# A nanobody interface with a DjlA N-terminal domain-containing protein

Target, a co-chaperone DjlA N-terminal domain-containing protein from Myxococcota: MDTRTAKCLLLTKVLVADGIMTENERGFLDGAMNRMGLSPDERRRVLNLDGWDDAEQALVGLSNEEKQELVGQLVDAASSDGRLSPLEAQMVKRISAALGVQS

Starting nanobody: QVQLVESGGGLVQAGGSLRLSCAASGSISGDNTNGWYRQAPGKQRELVAAIIALGYKKYADSVKGRFTISRDNAKNTVYLQMNSLKPGDTAVYYCNLQKYSGDGSDDYWGQGTQVTVSS

A model of the two together, with the target as the first chain:
Amino acid sequence: MDTRTAKCLLLTKVLVADGIMTENERGFLDGAMNRMGLSPDERRRVLNLDGWDDAEQALVGLSNEEKQELVGQLVDAASSDGRLSPLEAQMVKRISAALGVQS
Amino acid sequence: QVQLVESGGGLVQAGGSLRLSCAASGSISGDNTNGWYRQAPGKQRELVAAIIALGYKKYADSVKGRFTISRDNAKNTVYLQMNSLKPGDTAVYYCNLQKYSGDGSDDYWGQGTQVTVSS
């Protein structure tokens, strides 16, 4: 799995942590997929969380700086009012721990 | 039950600086979000700055580069350093703490401190 698809899978996982993706959150995800040049098949996989189990492993090779940036992007997407839902916060922490990024 | 007390507000001329403090009656370490929000007369409360999960900091576009949020867990205090103040920054500033507990959270708000920026 390439890193573009893996990043978008992690983003989707955070955004649906409480069960519903808002219109703003979906717009953010669509923008991310556009910037990364995902194909229609890759977008379908992301939106269906297809391959989520492998996404974290695909990203362990990133530098600490790249991992920190990714976690910041996940938090930013999910926290438009400066707040995360408890389930979103829990998911971000799980992803951060799996990548070896701790604050 | 956590109580939050803001201080450091006041009257200041445009271009000046203020440092707001938010003292918590309990620990602010752990799985928390700390934030500063403001409300001007006739407007909705808006985010100014927050320290979100894992220490990620977020700022409103209107204050980026001028305001800095920080936290001192040992003193149970959150700060907002406000530089290059503008009349548009005039508002009541509120401190917020969101403490996560399992799959829920508790919100705590201070009573607010007035910041007035004169031209």

The site on the target comprises two helical stretches, Q68 to D76 and P86 to S96, the intervening loop from S79 to S85, and V101 and S103 in the tail. All structures and binding outcomes here come from computed models of the complex, not from measurement. Numbering is sequential along each chain and follows no antibody scheme. Mutations are always in the binder, and each variant is built on and compared with the current lead, initially the starting nanobody.

## CDR2 and the tip of CDR3

Y56V replaces a CDR2 tyrosine that lies against target G72 and V75. The variant ranks worse and has no reliable pose. Valine may be too short to cover the helix surface left open by the glycine.

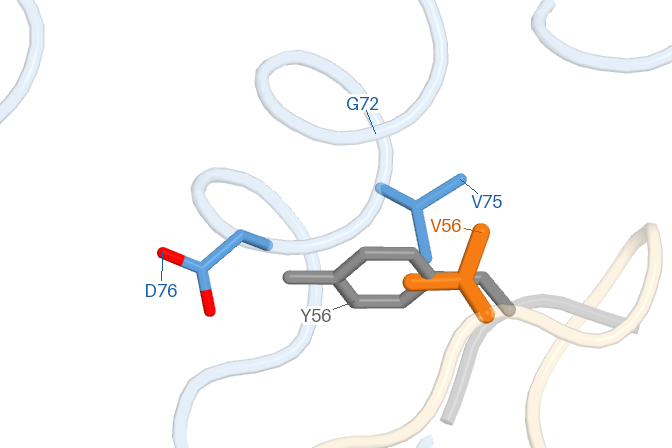
Y56V beside target G72, V75 and D76, with the old side chain gray, the new one orange and target residues blue. These views use one predicted model apiece and draw its polar contacts as dashes; the description keeps to bonds found in a majority of the models.

I52H, L54V, K58H and S105V are made together. I52 contacts target V75, G82 and L84; L54 meets V92, K93 and S103; K58 bonds to D76 and S79; and S105 grazes P86. The combination scores far below the current lead. Its placement is uncertain, but histidine plausibly suits neither the nonpolar patch nor the salt bridge to target D76.

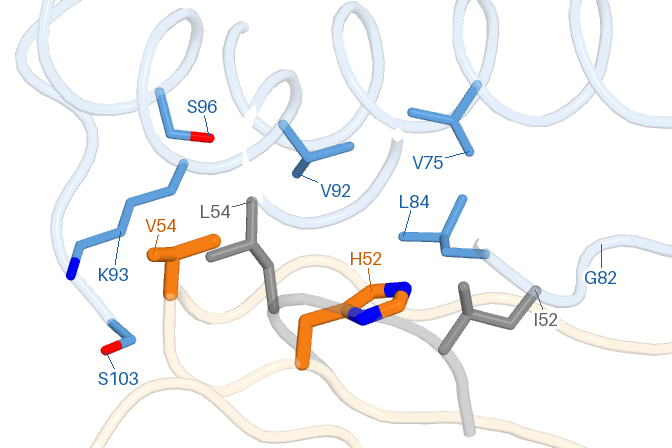
L54V and I52H with target V75, L84, V92 and K93.

G104S adds a side chain to a CDR3 glycine that only brushes target P86. Predicted affinity rises, and the mutation is kept. The serine makes equally little contact, but neighboring binder D103 now rests on target L87 and hydrogen-bonds to Q90. Restricting backbone freedom may favor this loop shape.

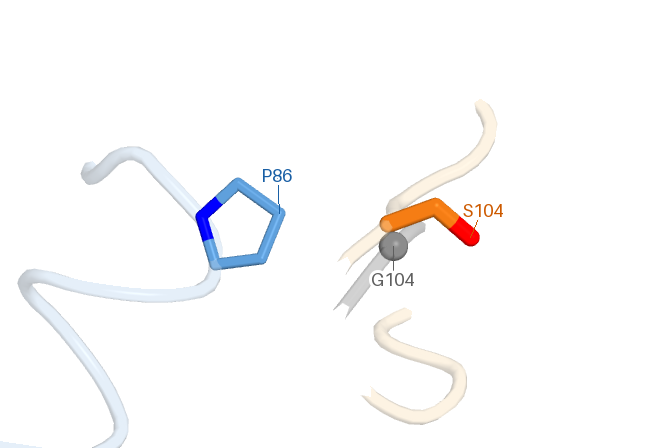
G104S near target P86.

The next variant combines L54S, Y56G, Y100F and S105P. L54 touches target K93 and S103, Y56 spans Q68 to V75, Y100 covers L84, P86 and A89, and S105 skims P86. It is a far poorer predicted binder, with no dependable pose. Stripping two large side chains from CDR2 is one possible cause.

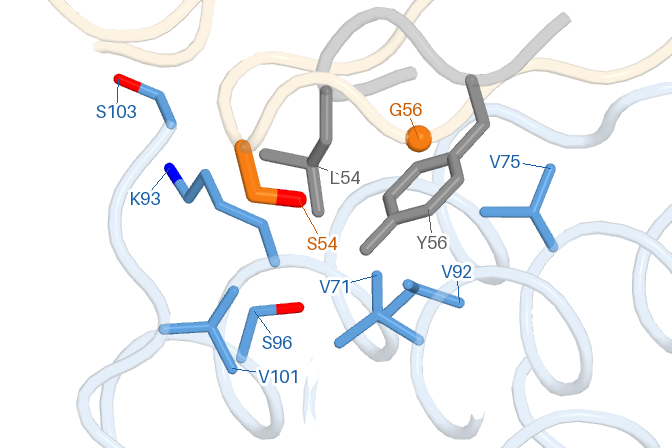
L54S and Y56G with target V71, V75, K93 and S103.

Y100F alone removes the hydroxyl that hydrogen-bonds to the backbone of target L84. This is predicted to be harmful. The ring still covers target L84, P86 and A89, but the bond is gone, and binder D103 loses its contacts with target L87 and Q90. The hydroxyl may help position CDR3 in this background.

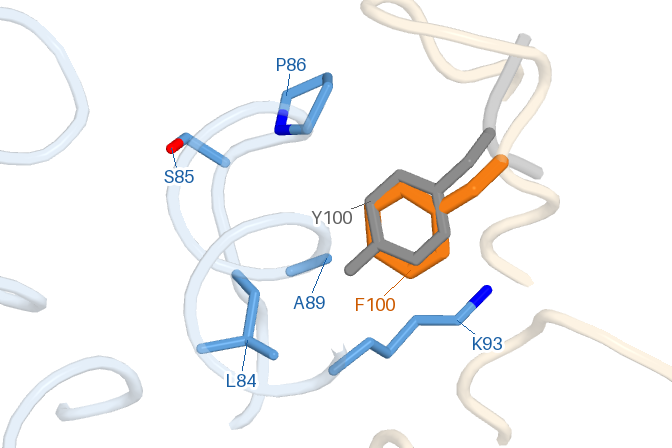
Y100F with target L84, P86 and A89.

G30N, S101T and D103G alter two residues without stable contacts and the aspartate that engages target L87 and Q90. The variant ranks far worse and cannot be placed reliably. A change in loop shape could be responsible, although the individual effects cannot be separated.

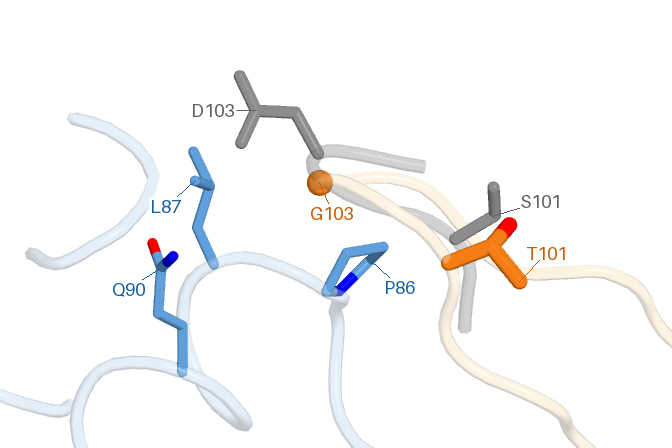
D103G and S101T with target P86, L87 and Q90.

## The helical face and target R83

A53L, Y56T and D103G come next. A53 scarcely reaches target V75, L84 and K93; Y56 bonds to the Q68 backbone and covers V71, G72 and V75; and D103 engages L87 and Q90. The variant scores above the current lead and replaces it. L53 nestles among target L84, A89, V92 and K93, while T56 keeps only V75 and G103 makes little contact. Binder N96 gains a hydrogen bond to target R83, and binder S105 settles on P86. Leucine probably fills nonpolar space that alanine leaves empty, which may offset the losses.

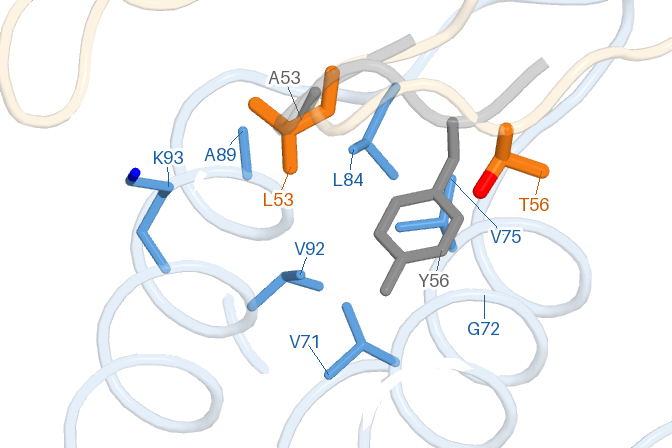
Y56T and A53L with target V75, L84, A89, V92 and K93.

D107Q neutralizes the CDR3 aspartate that forms a salt bridge with target R83. Predicted affinity falls sharply, and no clear pose emerges. Glutamine can hydrogen-bond but cannot balance the arginine's charge, so the ion pair is probably important.

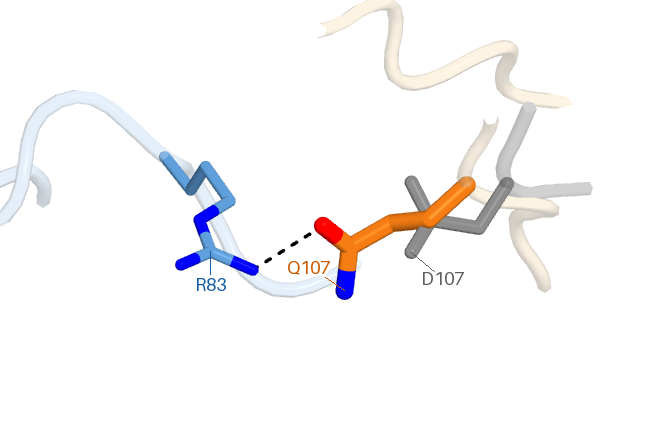
D107Q opposite target R83.

I52V, G55I and Y100F are combined. I52 lies on target V75, G82 and L84, G55 has no regular partner, and Y100 bonds to L84 while covering P86 and A89. The variant ranks better, and all three mutations carry forward. V52 retains V75, the I55 backbone hydrogen-bonds to target Q68, and F100 stays on P86 and A89. Binder Y37 and K58 gain contacts with target R83 and G82, respectively, while binder L54 disengages. Since Y100F alone ranks worse in an earlier background, the benefit may come from a resettled CDR2.

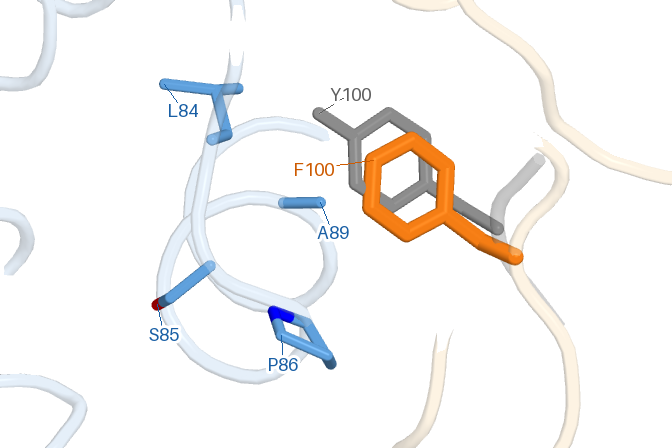
Y100F with target L84, S85, P86 and A89.

## The central loop and its flanks

D31V, I55Q and K58H change the residues that form a salt bridge to target K93, a backbone bond to Q68 and a salt bridge to D76, respectively. The result scores far below the current lead and lacks a trustworthy pose. Losing two charge pairs at once is a likely reason.

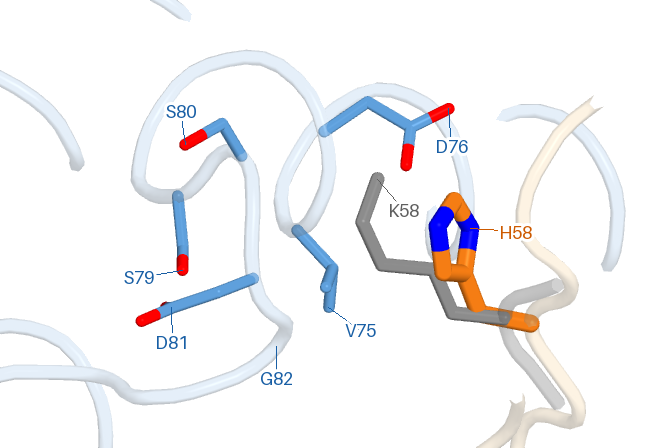
K58H, laid onto the earlier design's pose, with target D76, S80, D81 and G82.

F100L exchanges the ring on target P86 and A89 for a branched side chain. It is predicted to be very harmful. Leucine only glances off target L84, P86 and A89, suggesting that this surface needs the breadth of an aromatic ring, a common partner for proline.

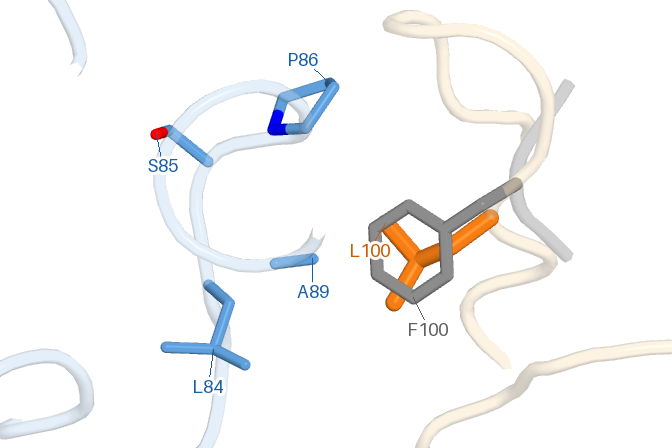
F100L with target L84, P86 and A89.

V52I, L54G and I55R all fall in CDR2, where V52 touches target V75, L54 has no lasting contact and the I55 backbone bonds to Q68. The variant ranks far worse. I52 extends to target S79, G82 and L84, and R55 bonds to Q68 and leans on V71, but binder L53 loses target A89. The added contacts do not explain the result; glycine may loosen the loop.

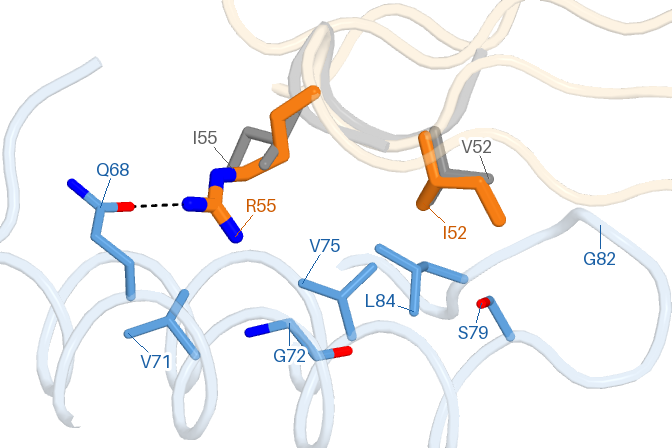
I55R and V52I, with the old binder laid onto the new pose, near target Q68, V71, V75 and L84.

T56E, K58L and F100H replace the residues on target V75, on D76 and the central loop, and on P86 and A89, respectively. Predicted affinity falls steeply, leaving no well-defined pose. Removing a positive charge and adding a negative one near target D76 may create repulsion, and histidine is a more polar cover for P86.

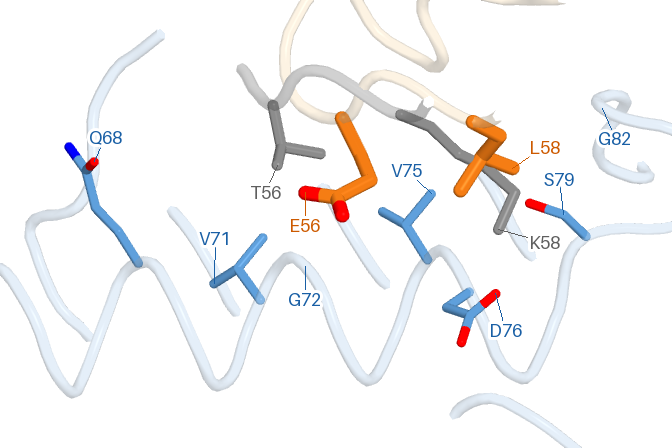
K58L and T56E with target V75, D76 and G82.

N34V, K57I and Q98Y affect two residues without persistent contacts and the glutamine that hydrogen-bonds to the backbone of target L84. This is a much poorer predicted binder, and its pose is unresolved. Tyrosine may be too bulky to stand in for that glutamine, though the other mutations could also contribute.

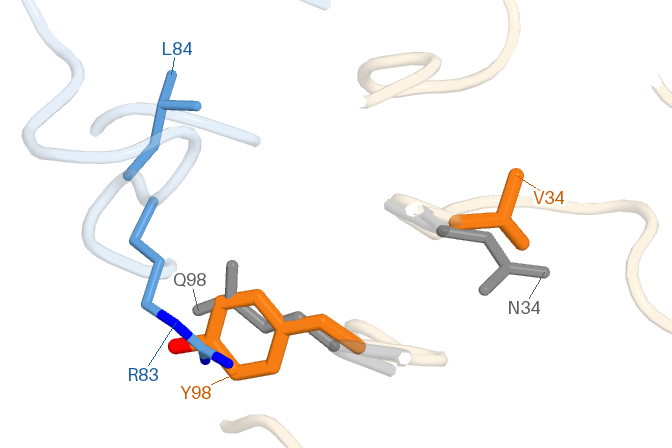
Q98Y and N34V with target R83 and L84.

## The surface around target V75 and G82

V52I, T56Y and D106Y enlarge two residues on target V75 and one with no consistent partner. The variant scores below the current lead. I52 adds target G82 and L84 and Y56 adds V71 and G72, while Y106 stays free. Binder K58 loses its contacts with target S80 and G82, perhaps because the larger isoleucine shifts the fit against the loop.

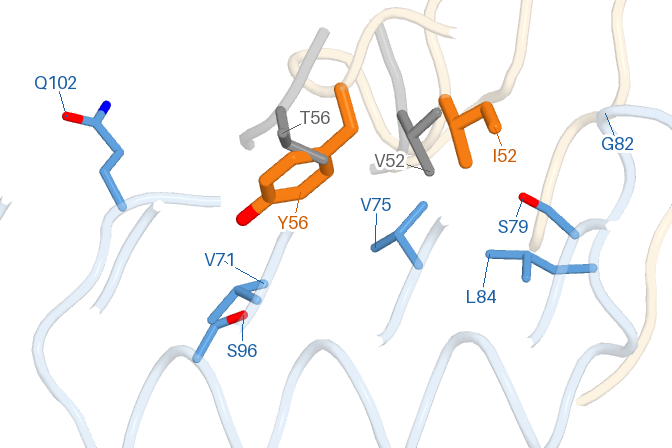
T56Y and V52I with target V71, V75, G82 and L84.

S29N, G30N, T56Y and D106E follow; of the old residues, only T56 has a steady contact, with target V75. Predicted affinity rises, and this variant becomes the current lead. Y56 lies across target G72, V75 and D76 and hydrogen-bonds to D76, while binder V52 and I55 gain target L84 and S103, respectively. The other new residues remain unengaged, making tyrosine the likeliest contributor, although it is not tested alone.

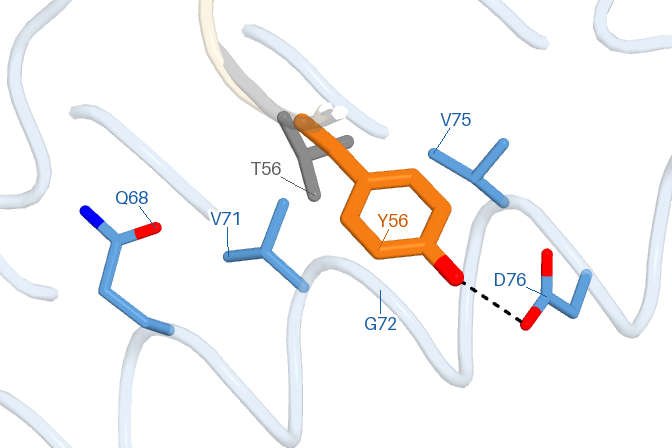
T56Y with target G72, V75 and D76.

T33N, V52I, I55V and G103D are introduced together. T33 grazes target G82; V52 contacts V75, G82 and L84; I55 rests on S103; and G103 brushes P86. The variant ranks far worse. Binder D103 bonds to target Q90, I52 keeps the same partners, N33 skims the loop and V55 loses contact. Binder Y37 no longer rests on target R83, nor binder K58 on D81 and G82, which suggests a disturbed fit around the central loop.

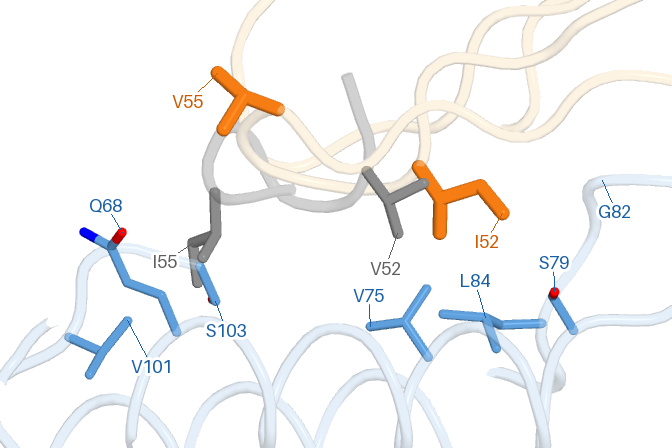
V52I and I55V with target V75, G82, L84 and S103.

T33N alone changes the CDR1 threonine at the edge of target G82. It is predicted to be strongly harmful. N33 gains a hydrogen bond to the G82 backbone, but binder K58 moves from target D81 and G82 toward S79, and binder L53 loses target K93. The new bond apparently comes at the expense of the surrounding fit.

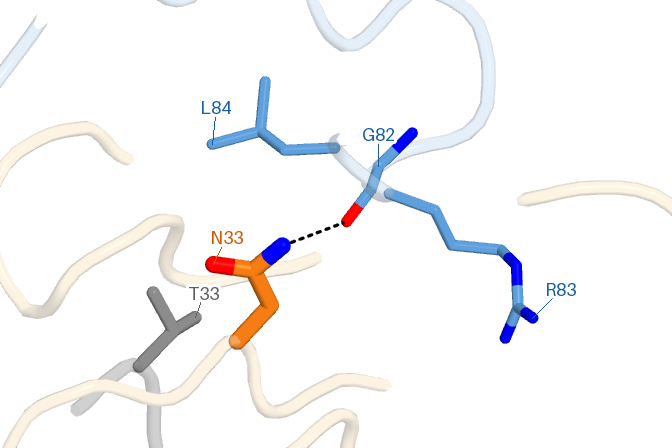
T33N with target G82, R83 and L84.

## The whole interface

The best design is the lead obtained with S29N, G30N, T56Y and D106E. It ranks far better than the starting nanobody and has a confidently predicted interface. Relative to the start it carries S29N, G30N, I52V, A53L, G55I, Y100F, D103G, G104S and D106E, with tyrosine restored at position 56.

Final sequence: QVQLVESGGGLVQAGGSLRLSCAASGSINNDNTNGWYRQAPGKQRELVAAIVLLIYKKYADSVKGRFTISRDNAKNTVYLQMNSLKPGDTAVYYCNLQKFSGGSSEDYWGQGTQVTVSS

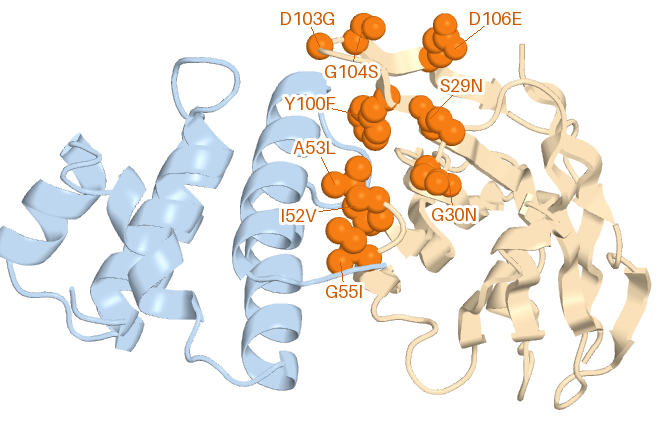
The final complex, with the target pale blue, the binder pale orange and side chains that differ from the start as orange spheres.

The predictions favor a binder that covers the target's nonpolar surface with well-sized side chains: V52 on target V75, G82 and L84, L53 among L84, A89, V92 and K93, and an aromatic ring at position 100 over P86 and A89. Tyrosine at binder position 56 suits the helix around target G72 and V75, although threonine is accommodated alongside other mutations.

Around this core, the favored design pairs binder D107 with target R83, binder K58 with target D76, and binder D31 with target K93; only the first pair is probed by a single mutation. Binder Y37, N96 and Q98 hydrogen-bond to the target's central loop, and serine at binder position 104 appears to help indirectly.

The predictions disfavor glutamine at binder position 107, leucine at 100, asparagine at 33 and valine in place of Y56. Variants that replace K58, shrink L54 or return V52 to isoleucine also rank worse, though always with other mutations present. Extra contacts are not enough in themselves, and the models tend to favor those that leave binder L53 and K58 seated against the target.